Biochemist: The target is the Replication factor A C-terminal domain-containing protein from Dendrobium.

Target sequence: MADLFKIITSELLTGEMKYYATKVIIKGLQQEESIWYSSCNICKSKVTINEDVVHCAKCSKENIDYSLRYVLKLYVEDDTSNAIFTLSDSEAESIISVPVSELENIKVTSIEEYIKIVKNSCDKEMTFIIKAKDKICGNRTFRSLTVQSIKKDSHEINHGI

Starting minibinder sequence: NFLVDRYVDEMLRAVDQEDFDTLIEAARELVRLLENGGRLSQRHKRLVRRVIDRFVDYLRRNGIFPEPQEDAIFDYLEKIYKYVQ

A model of the two together, with the target as the first chain:
Amino acid sequence: MADLFKIITSELLTGEMKYYATKVIIKGLQQEESIWYSSCNICKSKVTINEDVVHCAKCSKENIDYSLRYVLKLYVEDDTSNAIFTLSDSEAESIISVPVSELENIKVTSIEEYIKIVKNSCDKEMTFIIKAKDKICGNRTFRSLTVQSIKKDSHEINHGI
Amino acid sequence: NFLVDRYVDEMLRAVDQEDFDTLIEAARELVRLLENGGRLSQRHKRLVRRVIDRFVDYLRRNGIFPEPQEDAIFDYLEKIYKYVQ
């Protein structure tokens, strides 16, 4: 189990990825207003939709099938530091507890219920498997912290053996 | 050439307007030109550095947009940066 200080400050070689198990408290979401996007079914990049024409700039294609996809940024902390963790797909759905298409419908019909659902993850303690990777461009570096999985404690029935 | 001018200027406008679809498209075309013998002027080199700085600053402030889109922008900018040095 690594603490956040180690995850943030550990050296990474170019192209290297390191995985950490870490226990943190979720303090909030970076952007609560919209936690999903329209995702290209081919490459998962954001698409734009103008007058029923769907365009994926990354694929350089039009009229692409798309799906809604979670993009969730968690403010997390432990006793050593704080960080932002990124989640998508099944990991984000596990946190929100509602499929993304259903949450979209809820937002349209009741903004109050949407806010309640989105904020329900706050102040929970969780154990994550985090992938850390440095993205470099020129002399600039950005450390990406992406959730690979969420650990669930299962203590009630433990045959261990 | 004037296409290199065009795409460098478009990248800067796009990052300033947070129009990341246009940024991807312009960067892709600039990579294509550079790989086929195009060159960057000193003005172009300054503007490319500014695009990189503004993109990274945006990510640090706002954090996040879809990782595949973010990765595509990093990949194109890294290829372009090889011609800036």

Structural biologist: The structures and binding outcomes are all predictions, with no affinity measurements behind them.

Biochemist: What does F74Y do in the binder's fourth helix?

Structural biologist: F74 rests against target K135 and C137. Predicted binding is reduced with tyrosine. The ring keeps both contacts and adds a hydrogen bond to the backbone of target I136, which perhaps fails to repay the cost of taking a hydroxyl out of water. The starting design remains the template, the best so far, on which each variant is built.

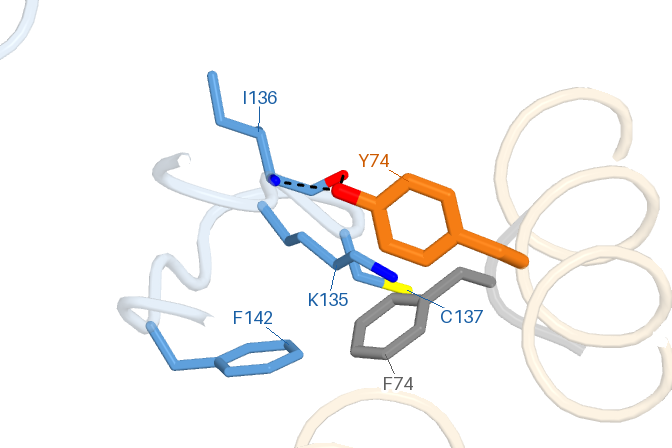
F74Y is shown beside target K135, I136, C137 and F142, with the old side chain gray, the new one orange and target residues blue. Here and below, any dashes link polar atoms that lie close in one sampled model; the description keeps to bonds found in a majority of the models.

Biochemist: How about E25N in helix 2 with F65W in the loop before helix 4?

Structural biologist: E25 hydrogen-bonds to target H55 and touches A57, while F65 grazes target V71. The pair is expected to reduce affinity. The shorter N25 loses the hydrogen bond, and W65 makes only glancing contacts despite its bulk. Either could be responsible.

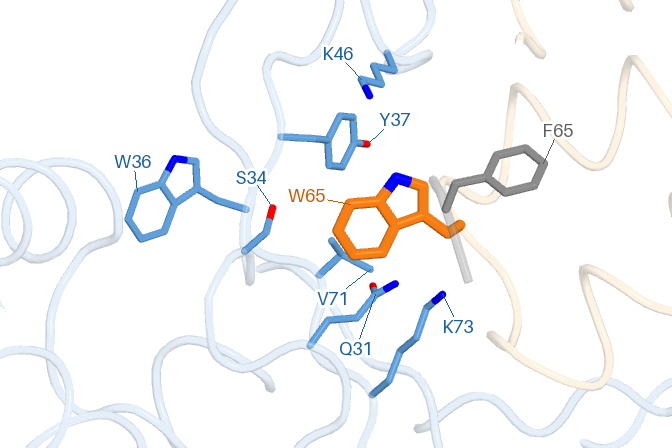
F65W is shown with target residues including Y37, K46, V71 and K73.

Biochemist: And D57L, in helix 3?

Structural biologist: D57 forms a salt bridge with target R140. Predicted binding is essentially unchanged. Leucine finds no lasting contact, so the bridge seems dispensable, possibly because binder D53 pairs with the same arginine. The template keeps D57.

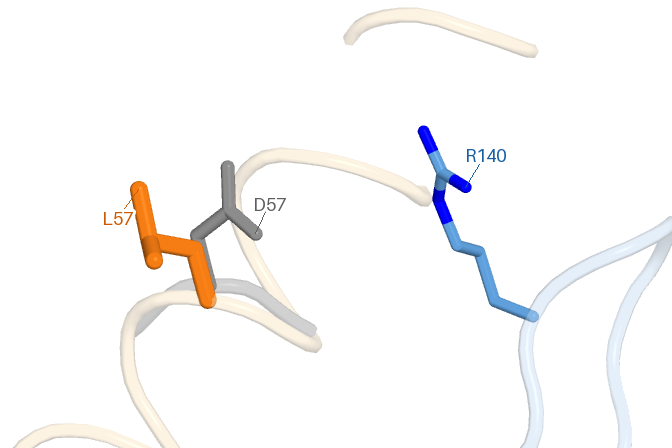
D57L appears beside target R140.

Biochemist: What about L59W, in the same helix?

Structural biologist: L59 lies against target F142, and tryptophan leaves predicted binding about level. It keeps that contact. Elsewhere, binder V56 reaches F142 and binder Y81 hydrogen-bonds to target N139, while the D57 salt bridge disappears. The site appears to accept a larger hydrophobic group without rewarding it, and leucine stays.

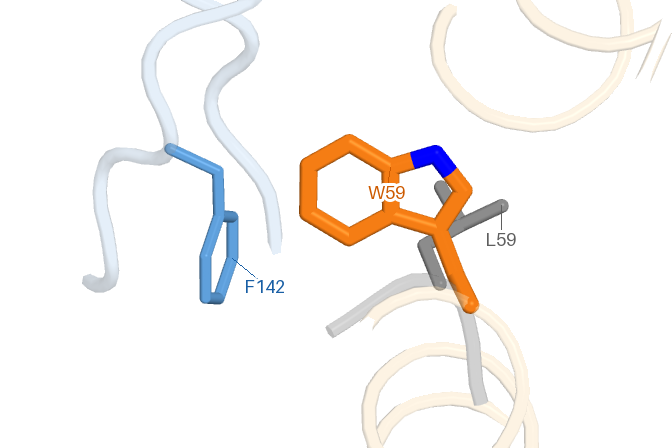
L59W is drawn with target F142.

Biochemist: What happens with N62H and P68D together?

Structural biologist: At the end of helix 3, the N62 backbone hydrogen-bonds to target Q30. P68, early in helix 4, sits against target K44 and S45. Predicted binding is greatly reduced. Both new residues only skim the target, and binder A72 loses contact with target K58. Disturbing both ends of the connecting loop may unseat it, but I cannot separate the two effects.

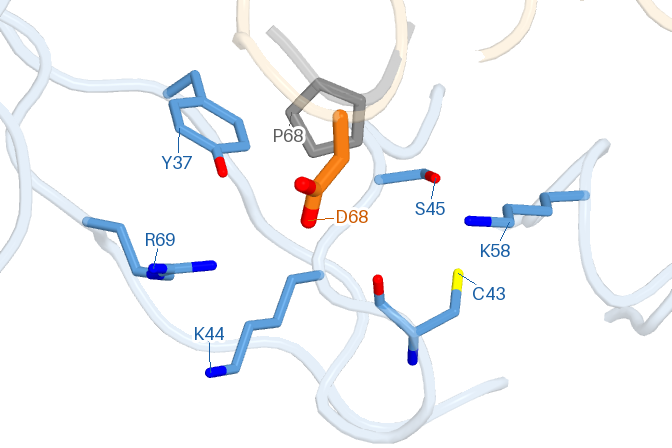
P68D is shown near target C43, K44, S45 and K58.

Biochemist: And P68S alone?

Structural biologist: This replaces the same proline against target K44 and S45, with little change in expected affinity. Serine makes only faint contacts. Binder N62 gains a hydrogen bond to target Q30, while binder E70 loses its salt bridge to target K135. Proline stays, but its removal alone probably does not explain the previous variant.

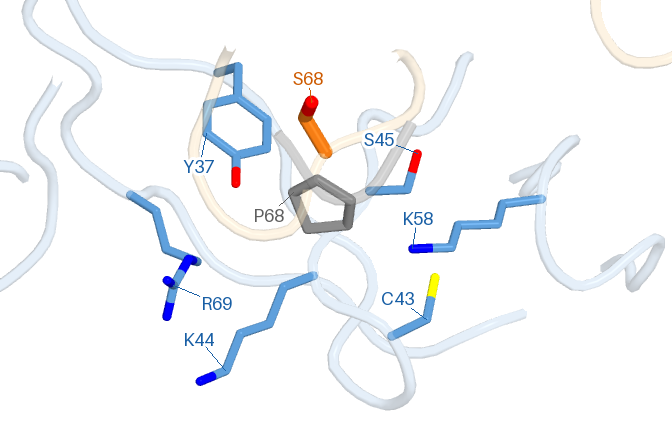
P68S is shown near target C43, K44, S45 and K58.

Biochemist: What of R60I in helix 3 with L77H in helix 4?

Structural biologist: R60 touches target F142 and lies near the like charge of target R140, while L77 brushes target C137. The combination is expected to reduce affinity sharply. The binder cannot be placed reliably on the target, so there are no new contacts to explain the loss or assign it to either substitution.

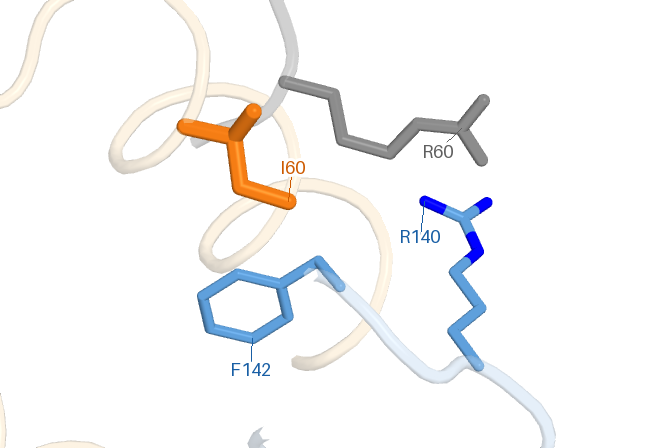
R60I is drawn with target R140 and F142.

Biochemist: How does A72D fare, in helix 4?

Structural biologist: A72 nestles against target K58. Predicted binding is reduced. Aspartate does form a salt bridge with that lysine, but binder E25 and R28 lose hydrogen bonds to target H55 and A57, respectively, and binder P68 leaves target K44. Making room for the larger, charged group probably shifts neighboring contacts.

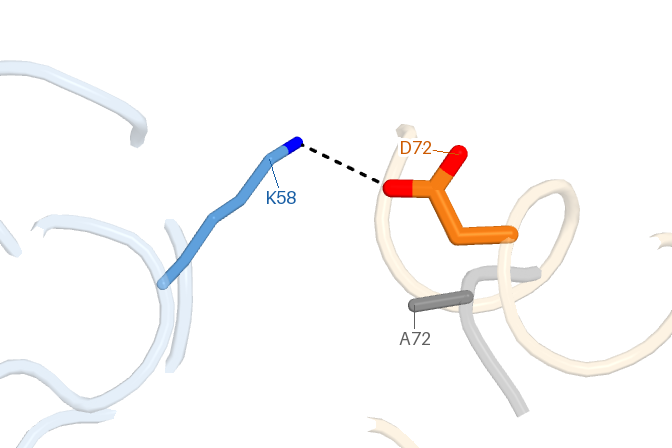
A72D appears beside target K58.

Biochemist: And E78N, further along that helix?

Structural biologist: E78 has only marginal contact with target I136, C137 and G138. This substitution is expected to enhance affinity. Asparagine hydrogen-bonds to the backbone of I136 and G138, and binder L77 settles against C137. Unlike glutamate, the amide can donate as well as accept hydrogen bonds, which likely suits exposed backbone. This variant becomes the template.

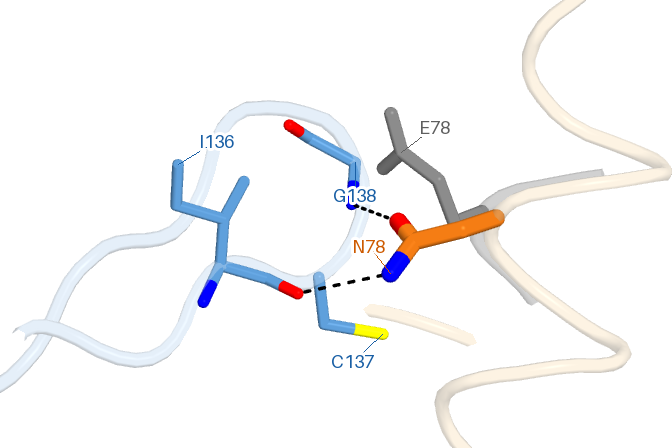
E78N is shown with target I136, C137 and G138.

Biochemist: What does D21N do on that template?

Structural biologist: D21, in helix 2, hydrogen-bonds to target T48 and touches A57. Predicted binding holds steady. Asparagine keeps both contacts and adds a hydrogen bond to the backbone of target K46, while binder I24 and I64 meet target A57 and V71. The additions bring no clear benefit, so the template stands.

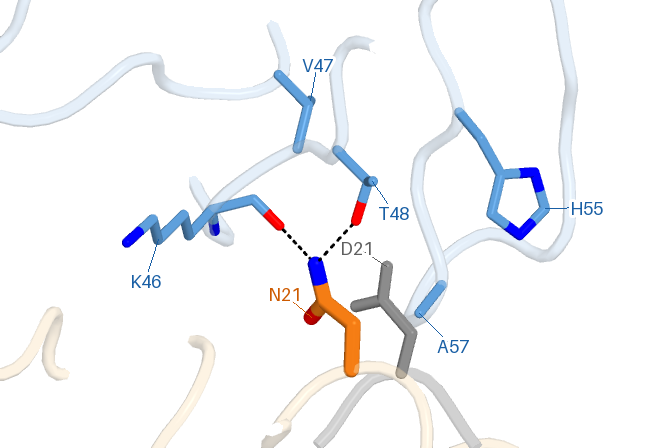
D21N is shown among target K46, V47, T48, H55 and A57.

Biochemist: What about D21F with R60M?

Structural biologist: D21 has those same contacts, and R60 still lies near target R140. Together they reduce predicted binding. F21 lies against target T48, H55 and A57 without the hydrogen bond, while M60 touches target F142 and bonds through its backbone to Q30. Binder R28 loses its hydrogen bond to the backbone of target K58. The lost polar contacts may outweigh the added packing, though neither substitution is isolated.

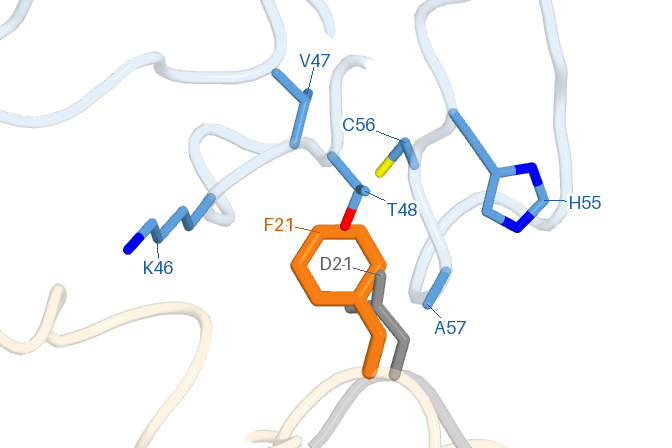
D21F is drawn with target residues including T48, H55 and A57.

Biochemist: And D21N with I64G?

Structural biologist: D21 again meets target T48 and A57, and I64, in the loop, leans on target Q31. Predicted binding is improved, and both enter the template. N21 repeats its bond to target K46, and the G64 backbone hydrogen-bonds to target K73. Binder N62 gains a bond to target Q30, although binder E67 loses its bridge to target K135. Since D21N alone makes little difference, the gain probably comes from glycine or the combination. Its flexibility may let the loop backbone approach K73.

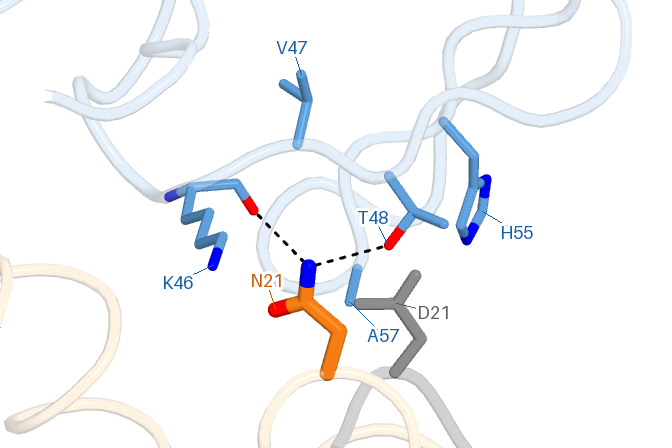
D21N is shown beside target K46, V47, T48, H55 and A57.

Biochemist: What does N62S change?

Structural biologist: N62 now hydrogen-bonds to target Q30 and, through its backbone, to K73. Expected affinity is about the same. Serine keeps the backbone bond and loses the one to Q30, while the backbone of binder G63 gains a bond to target T86, which may compensate. The template retains N62.

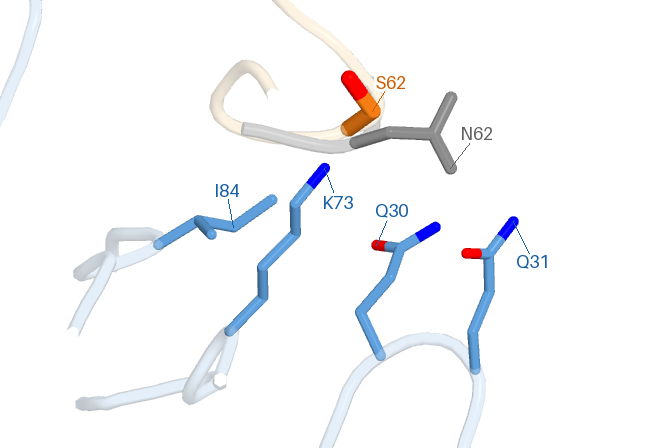
N62S appears with target Q30, Q31, K73 and I84.

Biochemist: How about L59G?

Structural biologist: That removes the helix 3 side chain resting on target F142. Predicted binding is strongly reduced. Glycine hardly reaches the ring, and binder N62 and G64 both lose their backbone bonds to target K73. Since tryptophan is tolerated here, the position seems to need hydrophobic bulk. Glycine may also loosen the helix leading into the loop.

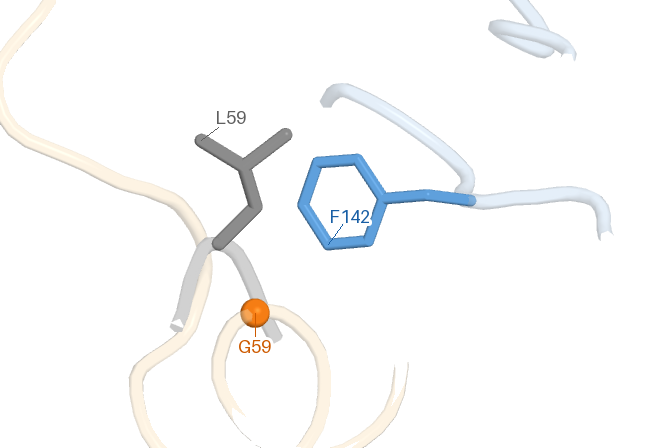
L59G is shown beside target F142.

Biochemist: What happens with D71G and L77Y, both in helix 4?

Structural biologist: D71 forms a salt bridge with target K135, and L77 contacts target C137. A large reduction in affinity is expected. No dependable bound arrangement emerges, so the contacts cannot tell us whether the lost charge, a looser helix or the larger ring matters.

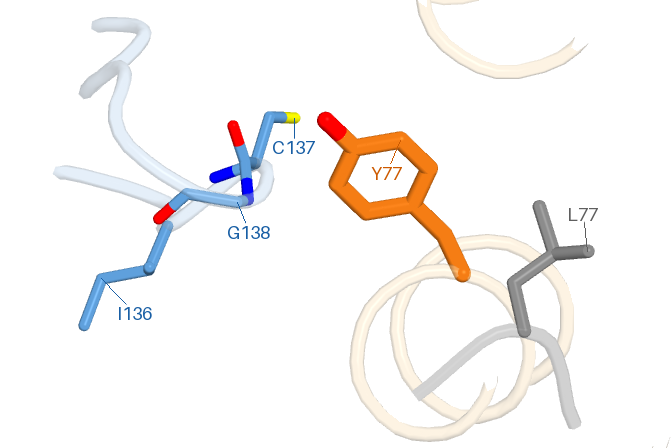
L77Y is drawn with target I136, C137 and G138.

Biochemist: And L77Y by itself?

Structural biologist: Here only the leucine against target C137 changes. Predicted binding is again greatly reduced, so this substitution could account for the pair's result, although D71G may also do harm. Tyrosine still touches C137, and binder N21 loses its hydrogen bond to target T48, but the contacts poorly explain so large a loss. The bulky, polar ring may disturb how helix 4 sits.

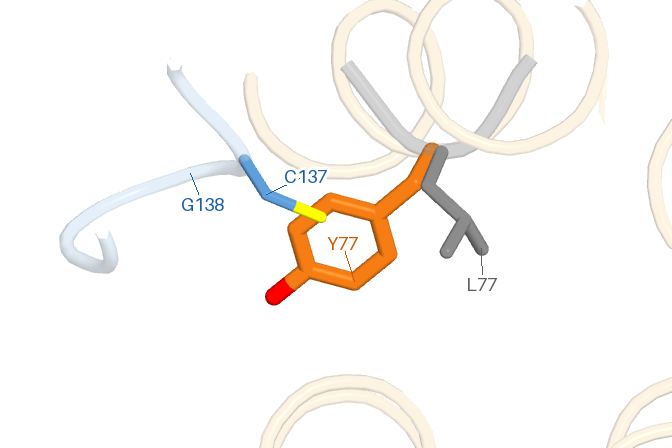
L77Y is shown beside target C137 and G138.

Biochemist: What about F65L, in the loop?

Structural biologist: F65 only grazes target V71. Leucine is expected to enhance affinity and joins the template. It makes little contact itself, just brushing target K73. However, the backbone of binder G63 now hydrogen-bonds to target K73 and T86, and that of binder D53 to target R140. Some contacts go, including binder N62 with target K73 and binder L77 with target C137. The benefit is probably indirect, with a smaller side chain letting the loop settle.

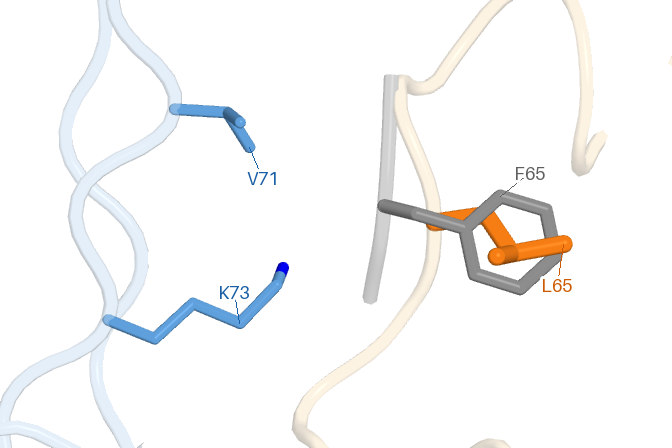
F65L appears with target V71 and K73.

Biochemist: Which design is best overall?

Structural biologist: The variant carrying D21N, I64G, F65L and E78N, whose predicted binding is greatly improved over the start, with a confidently modelled interface.

Its sequence is: NFLVDRYVDEMLRAVDQEDFNTLIEAARELVRLLENGGRLSQRHKRLVRRVIDRFVDYLRRNGGLPEPQEDAIFDYLNKIYKYVQ

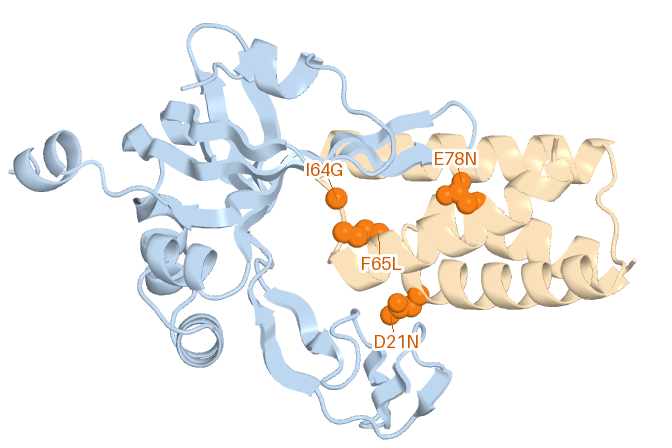
The whole final complex shows the target in pale blue and the binder in pale orange, with side chains that differ from the start as orange spheres.

Biochemist: So what does this target want from a binder?

Structural biologist: The predictions favor a short amide at binder position 78, facing the target backbone around I136. They also favor glycine at 64, seen only alongside N21, and leucine at 65, in a loop whose backbone meets target K73 and T86. Position 59 appears to need a substantial hydrophobic side chain against target F142, and position 74 prefers phenylalanine to tyrosine against target K135 to C137.

Around these, binder N21, E25 and R28 supply hydrogen bonds to target K46, T48, H55, A57 and K58. Acidic binder residues 67, 70 and 71 pair with target K135, and 53 and 57 with target R140, although the bridge from 57 seems optional.

The predictions argue against glycine at 59, tyrosine at 77 and aspartate in place of the small alanine at 72. They also disfavor the pairs E25N with F65W, N62H with P68D, R60I with L77H, and D21F with R60M, without singling out either member. An added hydrogen bond or salt bridge does not guarantee better predicted binding, so judge each by what happens to the rest of the interface.